Q: The target is the error-prone repair protein UmuD from Hydrogenophilus: MYSTGFPSPAEHEWEKPLSLDRYLIAHPLATFFMRVGGDSLIAHGIHPGDILIVDRAVTPKVGDWVIAVEAGSFAVRCVERGQPLMVWGVVVGIARKLR

The starting antibody Fv, numbered sequentially along each chain, is: VH: QVQLQQSDAELVKPGASVKISCKASGYTSSNFFLHWVKQKPEQGLEWIGYIQPNDGLTKYNEKFKGKATLTADKSSSTAYMQLNSLTSEDSAVYFCKMIPRDYWGQGTTLTVSS VL: DIVMTQSQKFMSTSLGNRVSVTCKASQNIGKYLAWFQQKPGQSPKTLIYSASKRFSGVPDRFTGSGSGTDFTLTINNVQSEDLAEYFCQQELSPPDTFGGGTKLEIK

This is the structural model for those sequences.
Amino acid sequence: MYSTGFPSPAEHEWEKPLSLDRYLIAHPLATFFMRVGGDSLIAHGIHPGDILIVDRAVTPKVGDWVIAVEAGSFAVRCVERGQPLMVWGVVVGIARKLR
Amino acid sequence: QVQLQQSDAELVKPGASVKISCKASGYTSSNFFLHWVKQKPEQGLEWIGYIQPNDGLTKYNEKFKGKATLTADKSSSTAYMQLNSLTSEDSAVYFCKMIPRDYWGQGTTLTVSS
Amino acid sequence: DIVMTQSQKFMSTSLGNRVSVTCKASQNIGKYLAWFQQKPGQSPKTLIYSASKRFSGVPDRFTGSGSGTDFTLTINNVQSEDLAEYFCQQELSPPDTFGGGTKLEIK
């Protein structure tokens, strides 16, 4: 229904403005934010200071990044086949301020 | 092991403010949620809100906005809840609770008496 | 707000019996439900998280079941130390509301 880059209410088209909340957050009431503290995941594009957007209503699948609970602490993990995790929520996006 | 130690019981007058503390010990991660819960014997348990001490991010139950203010001091591993404009309806036991460890503090009894 | 309802405020049973405490959510919360036990004069203790997973150190006679809107805590072989109040709580989205509690009495 919507297209980006054409914000015109002309004759027969309807377009909504891009909202990062709408783009990144499918389940606002089940979404949490967590800051990355370490640098061990830089090779995977996850940097210290990043805000992870965590959705607890999404079902994890192989290849997802997740917040897992390990020994009573949160940890950032990738879901791998045959490797059980105690998933707390799925990382659905990352926000990084460059300034 | 992990412990949540709350400050001692308080007896205060209506209209005053109080600051209840919750100190975490034995937990080394900086990423966690610290939840606050109110309990009155006849009214059960009410969720007040949480704080993420690492960033100071908070979420409040709308019922407690303006009543409760959640803060944290990372250097002392202590979270605080300030309750303002106290009335007899604020008399309760208040608990802190850590997530993901899911451990509860011992509770702090607040009595507001005129 | 998601309303959590425990329809039975009081329950009475005998040692060794099986009891079921129910909890209903006003909307679908998936499996994001926890059960707590609170003994008189004590802080709550987590029994069950994610609807059915026992917390560390909780006896296996406590089991949780259900998903969506209808949840049950089952206590098998009730022991005298199970004299307590039992609460459910949804953990899907703030405010993380509680049920009204069910007080279990041992005859």

A: All structures and binding effects here are computed estimates that would need testing in the lab.

Q: If VL glutamate 91 is changed to aspartate, is binding predicted to suffer?

A: No, it should improve, making this the best design so far. In CDR-L3, Glu91 has a backbone hydrogen bond with target Arg56. Asp91 keeps it and adds a salt bridge, probably because the shorter side chain places its negative charge better.

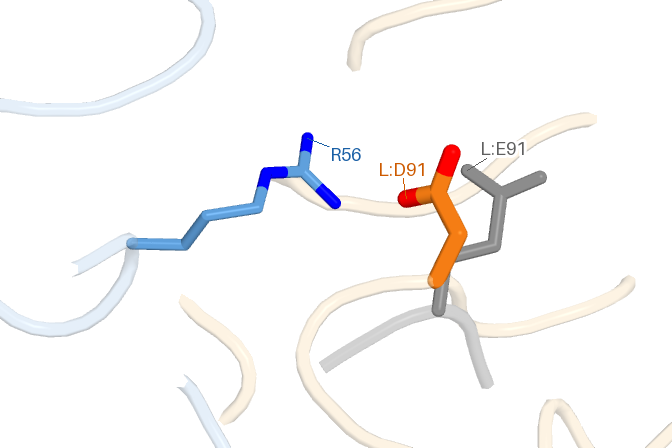
VL glutamate 91 to aspartate beside target Arg56, with the old side chain gray, the new one orange and target residues blue. Throughout, dashed lines are the polar contacts of just the one model drawn; the discussion ignores those that don't recur across predictions.

Q: Could VH phenylalanine 33 to methionine, with VH leucine 57 to isoleucine, weaken the interaction?

A: Yes, it is predicted to weaken greatly. VH Phe33, in CDR-H1, rests against target Phe32, Met34, Phe74 and Trp88, a hydrophobic patch. Methionine loses the Met34 contact, although Ile57 sits more snugly against target Phe33. Nearby hydrogen bonds rearrange, and VH Asp55 loses its salt bridge with target Arg35. Either change could be responsible.

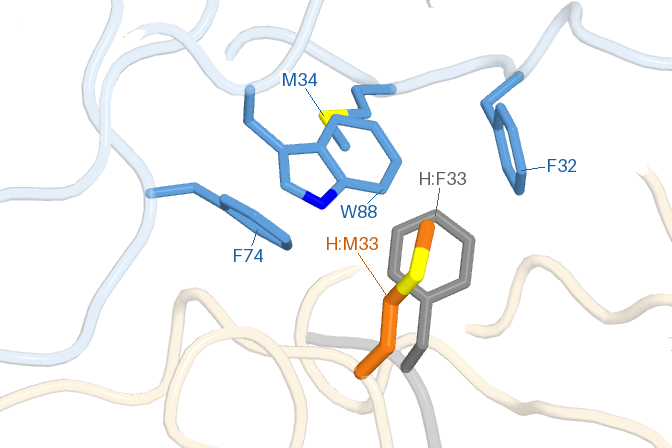
VH phenylalanine 33 to methionine, with target Phe32, Met34, Phe74 and Trp88.

Q: Is VH arginine 101 to histidine, with VL aspartate 91 to glutamine, an upgrade over the best design so far?

A: No, it's a predicted downgrade. His101, in CDR-H3, keeps arginine's contact with target Gly72 and adds Val69. Neutral Gln91 keeps the backbone hydrogen bond to target Arg56 but gives up the salt bridge, which is the likelier cost.

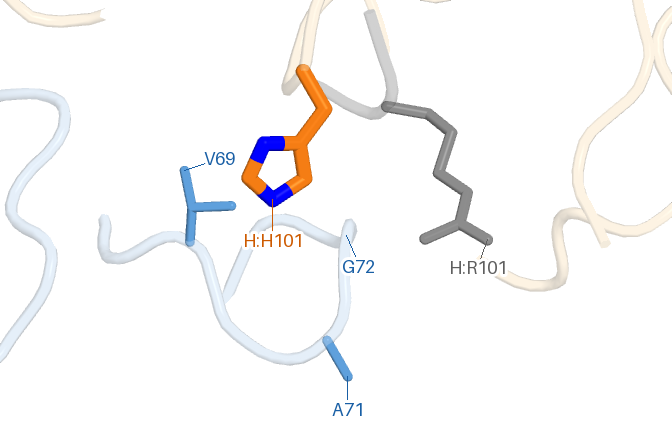
VH arginine 101 to histidine, with target Val69, Ala71 and Gly72.

Q: What should VH aspartate 55 to tyrosine, with VL leucine 92 to valine, do to target engagement?

A: Much weaker engagement is expected. Tyr55, in CDR-H2, trades the salt bridge with target Arg35 for a hydrogen bond to its backbone. Leu92 spans target Ala30, Arg56 and Ala57, whereas the shorter valine reaches only Arg56. VL Tyr32 also loses its hydrogen bond to Arg56, and VL Ser93 leaves target Leu29.

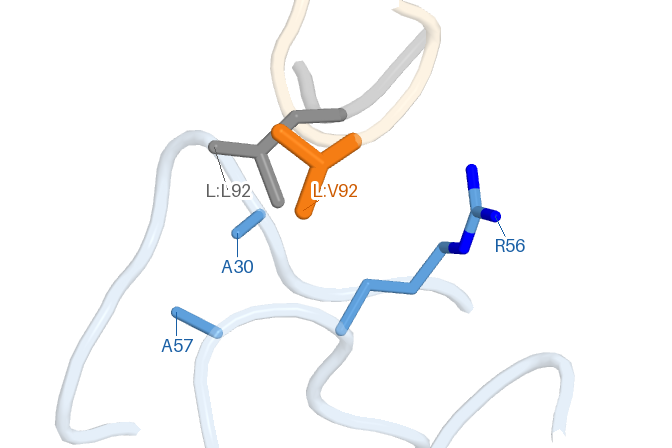
VL leucine 92 to valine, with target Ala30, Arg56 and Ala57.

Q: Could VH phenylalanine 33 to alanine, with VL aspartate 91 to leucine, boost binding?

A: No, predicted binding falls sharply. The complex cannot be modelled reliably, so the new contacts are unknown. Plausibly, alanine is too small to cover the hydrophobic patch, and leucine has no charge to offer target Arg56.

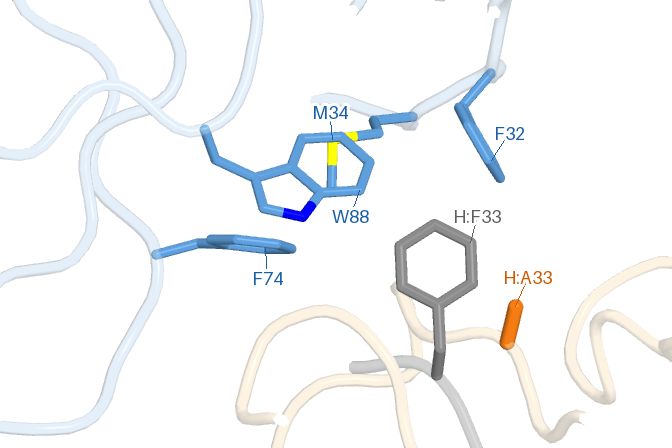
VH phenylalanine 33 to alanine, with target Phe32, Met34, Phe74 and Trp88.

Q: Compared with the best design so far, does VH phenylalanine 33 to methionine alone improve binding?

A: No, computed binding declines steeply. Met33 again misses target Met34. VH Asn31 shifts its hydrogen bonding from target Arg35 to Phe74, and VH Ser29 gains a bond to target Ser73, without making up the loss. This mutant isolates the change, and suggests that a flexible chain fits the patch less well than a flat ring.

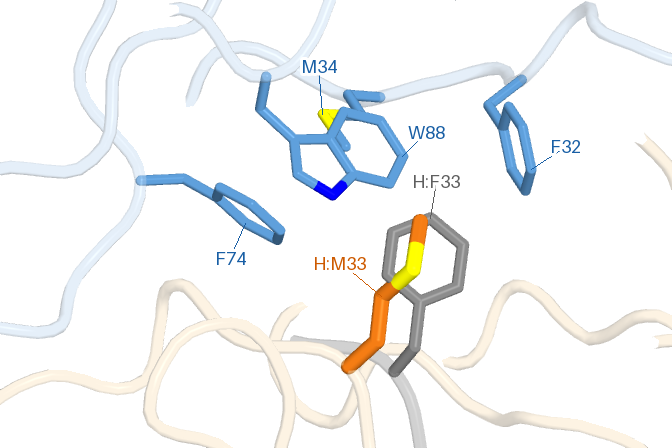
VH phenylalanine 33 to methionine, with target Phe32, Met34, Phe74 and Trp88.

Q: If VH phenylalanine 32 becomes asparagine and VL proline 94 becomes valine, would binding suffer?

A: No, it is expected to improve, and both changes carry forward. VH residue 32 only grazes target Phe74 either way. VL Pro94 leans on target Phe32, while Val94 lies against Leu29 and forms a backbone-to-backbone hydrogen bond with it. Valine has the backbone NH that proline lacks, which may explain the gain, even though VH Tyr27 loses its bond to target Gly72.

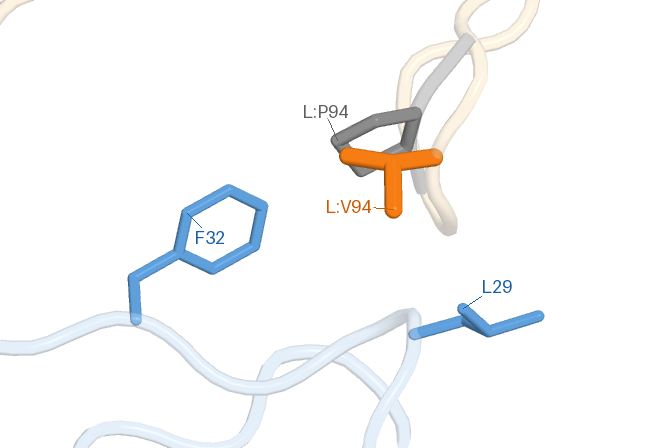
VL proline 94 to valine, with target Leu29 and Phe32.

Q: Could VH asparagine 32 to tyrosine, with VH leucine 57 to isoleucine, weaken the interaction?

A: Unlikely; it is predicted to strengthen it, and this mutant becomes the best design so far. Before and after, these positions merely brush target Phe74 and Phe33, respectively, so their own contacts don't explain the result. VH Tyr27 regains its hydrogen bond to the backbone of target Gly72, hinting at an indirect effect on the loop.

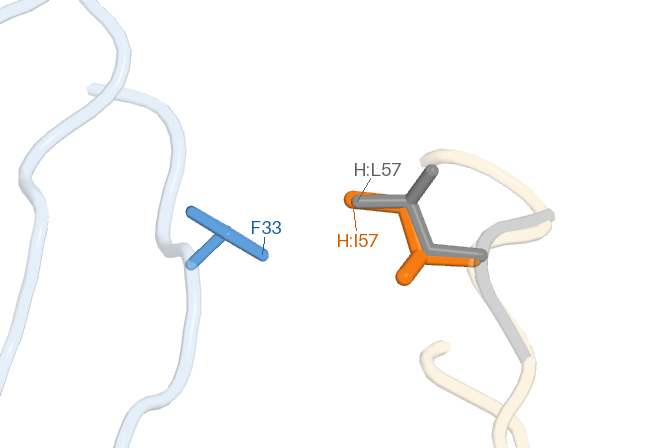
VH leucine 57 to isoleucine, with target Phe33.

Q: Is VL tyrosine 32 to methionine, with VL aspartate 91 to leucine, an upgrade?

A: No, it's a large predicted downgrade. Met32, in CDR-L1, still touches target Arg56 but loses tyrosine's hydrogen bond to its backbone. Leu91 keeps its backbone bond without the salt bridge. Arg56 thus loses two polar interactions, and VL Val94 also slips off target Phe32.

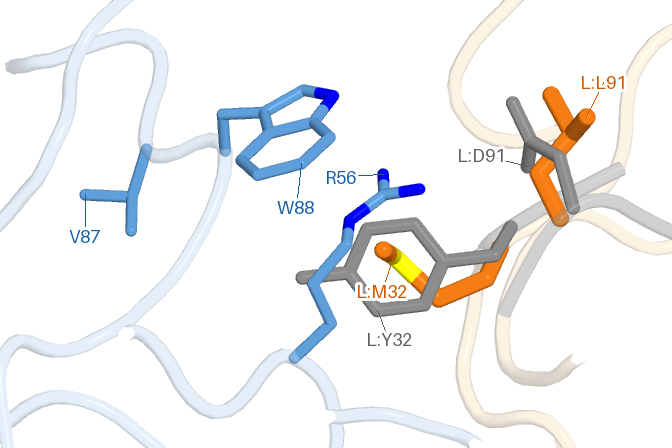
VL tyrosine 32 to methionine and aspartate 91 to leucine, with target Arg56, Val87 and Trp88.

Q: What would you predict for VH phenylalanine 33 to isoleucine, with VH glutamine 52 to leucine?

A: Far weaker engagement is expected. Ile33 reaches all four residues of the patch, though perhaps less well than a ring. Leu52 touches target Met34 but cannot reproduce glutamine's hydrogen bond to the backbone of target Phe33. VH Asn31 also loses its bond to target Arg35. The two changes' shares of the loss are unclear.

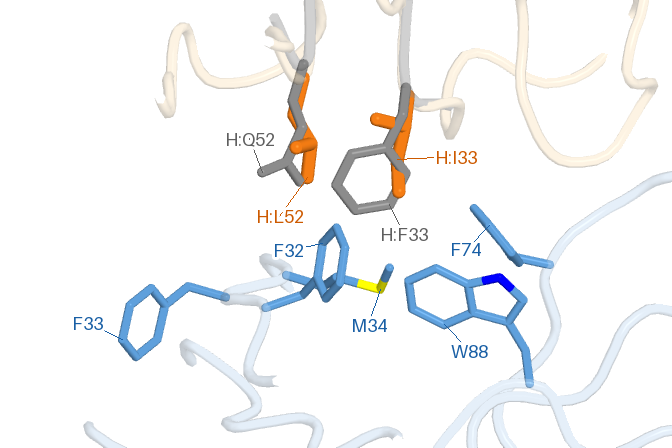
VH phenylalanine 33 to isoleucine and glutamine 52 to leucine, with target Phe32, Phe33, Met34, Phe74 and Trp88.

Q: Could VH phenylalanine 33 to methionine, with VL serine 93 to phenylalanine, boost binding?

A: No, it is predicted to reduce binding. Met33 retains only target Phe32 and Trp88, losing Met34 and Phe74. VL Phe93 meets target Leu29 and Ala30 as serine does, so its bulk brings no new partner, and VL Val94 no longer rests on Leu29.

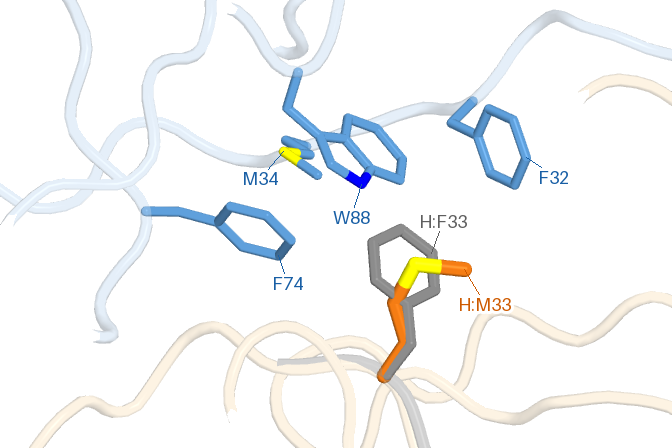
VH phenylalanine 33 to methionine, with target Phe32, Met34, Phe74 and Trp88.

Q: Against the best design so far, does VH aspartate 55 to asparagine, with VL leucine 33 to valine, bind better?

A: No, modelled binding declines. Asparagine resembles aspartate in shape but is uncharged, and the salt bridge with target Arg35 gives way to a glancing contact. VL residue 33 has no lasting target contact in either form, so the lost charge is the likelier cause, though VL Val94 again loses packing against target Leu29.

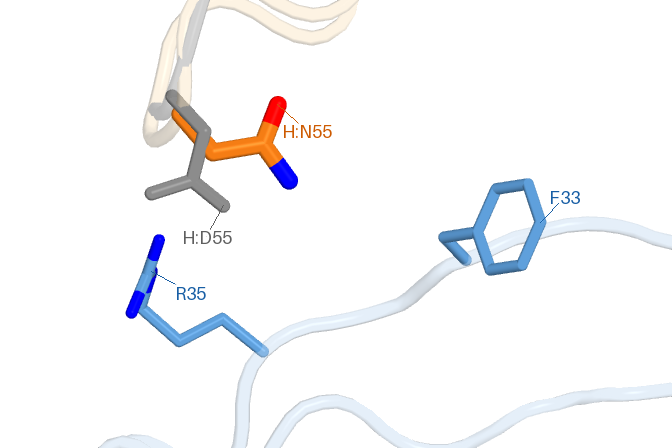
VH aspartate 55 to asparagine, with target Phe33 and Arg35.

Q: If VH arginine 101 becomes methionine and VH aspartate 102 becomes proline, would binding suffer?

A: No, the prediction is an improvement, and both changes are kept. Met101 lies against target Gly72 as arginine does, and residue 102 has no consistent target contact before or after. The contacts don't explain the gain; proline might stiffen CDR-H3, but that is a guess.

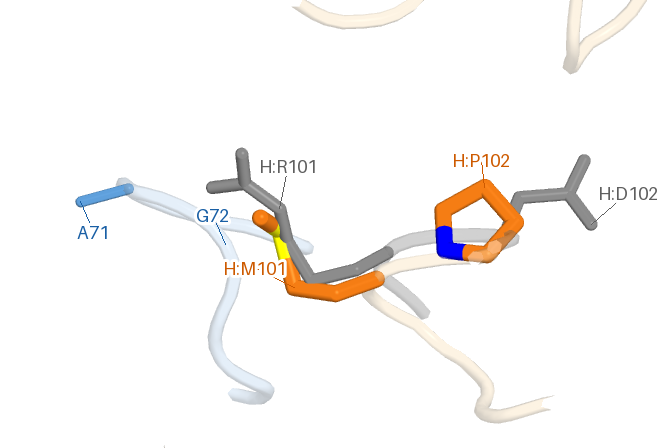
VH arginine 101 to methionine and aspartate 102 to proline, with target Ala71 and Gly72.

Q: Could VH glutamine 52 to asparagine, with VL valine 94 to proline, weaken the interaction?

A: Yes, it is expected to weaken it greatly. Asn52 seems too short to reach the backbone of target Phe33, and Pro94 stays on target Phe32 but loses the backbone bond with Leu29. The Arg35 salt bridge and VL contacts with target Met86 and Trp88 also go, despite new VH hydrogen bonds to target Ser73 and Phe74.

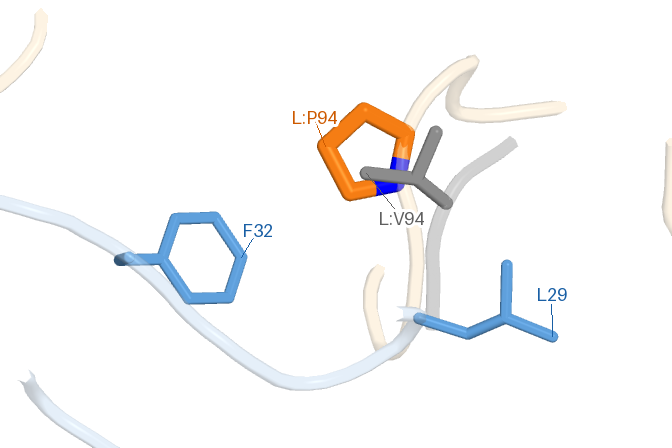
VL valine 94 to proline, with target Leu29 and Phe32.

Q: Is VL valine 94 to proline alone an upgrade?

A: No, it's a predicted downgrade. Packing against target Phe32 survives while the backbone bond with Leu29 disappears, supporting that bond's value. The drop is smaller than in the previous mutant, so shortening VH Gln52 probably carries its own cost.

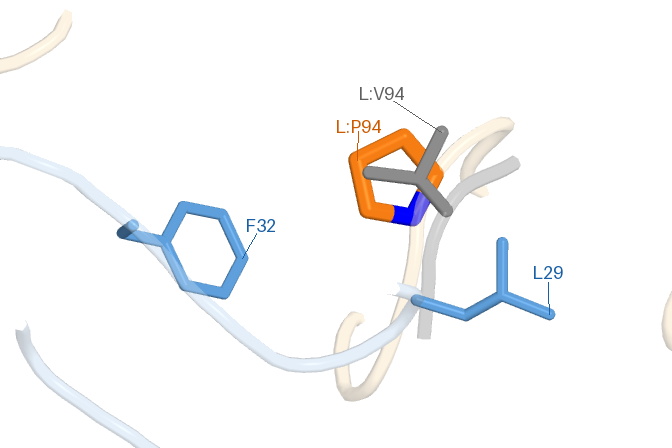
VL valine 94 to proline, with target Leu29 and Phe32.

Q: Which design is best overall?

A: The one with VH Tyr32, Ile57, Met101 and Pro102, and VL Asp91 and Val94. It is predicted to bind far better than the start, with a confidently modelled interface: VH: QVQLQQSDAELVKPGASVKISCKASGYTSSNYFLHWVKQKPEQGLEWIGYIQPNDGITKYNEKFKGKATLTADKSSSTAYMQLNSLTSEDSAVYFCKMIPMPYWGQGTTLTVSS VL: DIVMTQSQKFMSTSLGNRVSVTCKASQNIGKYLAWFQQKPGQSPKTLIYSASKRFSGVPDRFTGSGSGTDFTLTINNVQSEDLAEYFCQQDLSVPDTFGGGTKLEIK

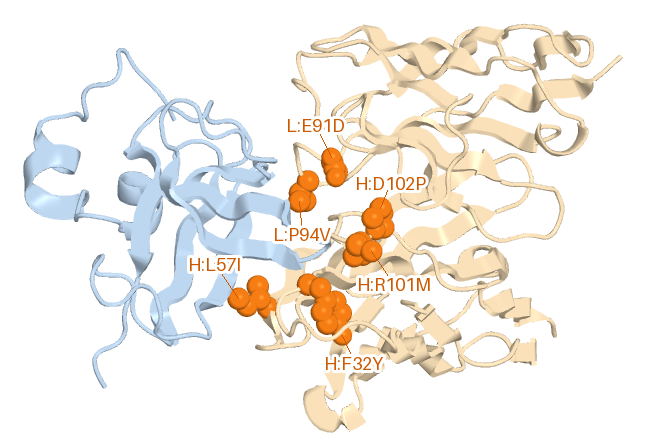
The final complex, with the target pale blue, the binder pale orange and side chains that differ from the start as orange spheres.

Q: What does this target want from a binder?

A: The predictions favor an aromatic ring at VH 33 over target Phe32, Met34, Phe74 and Trp88, and aspartates at VH 55 and VL 91 to pair with target Arg35 and Arg56. They favor hydrogen bonds to the target's backbone, from VH Gln52 to Phe33, VL Val94 to Leu29, VH Tyr27 to Gly72 and VL Tyr32 to Trp88. Hydrophobic packing completes the interface, with VL Leu92 across target Ala30, Arg56 and Ala57, and VH Pro100 and Met101 against target Val69 and Gly72 to Phe74.

They argue against methionine at VH 33 and proline at VL 94. On the evidence of paired changes, they also disfavor neutralizing either aspartate, shortening VL Leu92, or replacing VH Gln52 or VL Tyr32.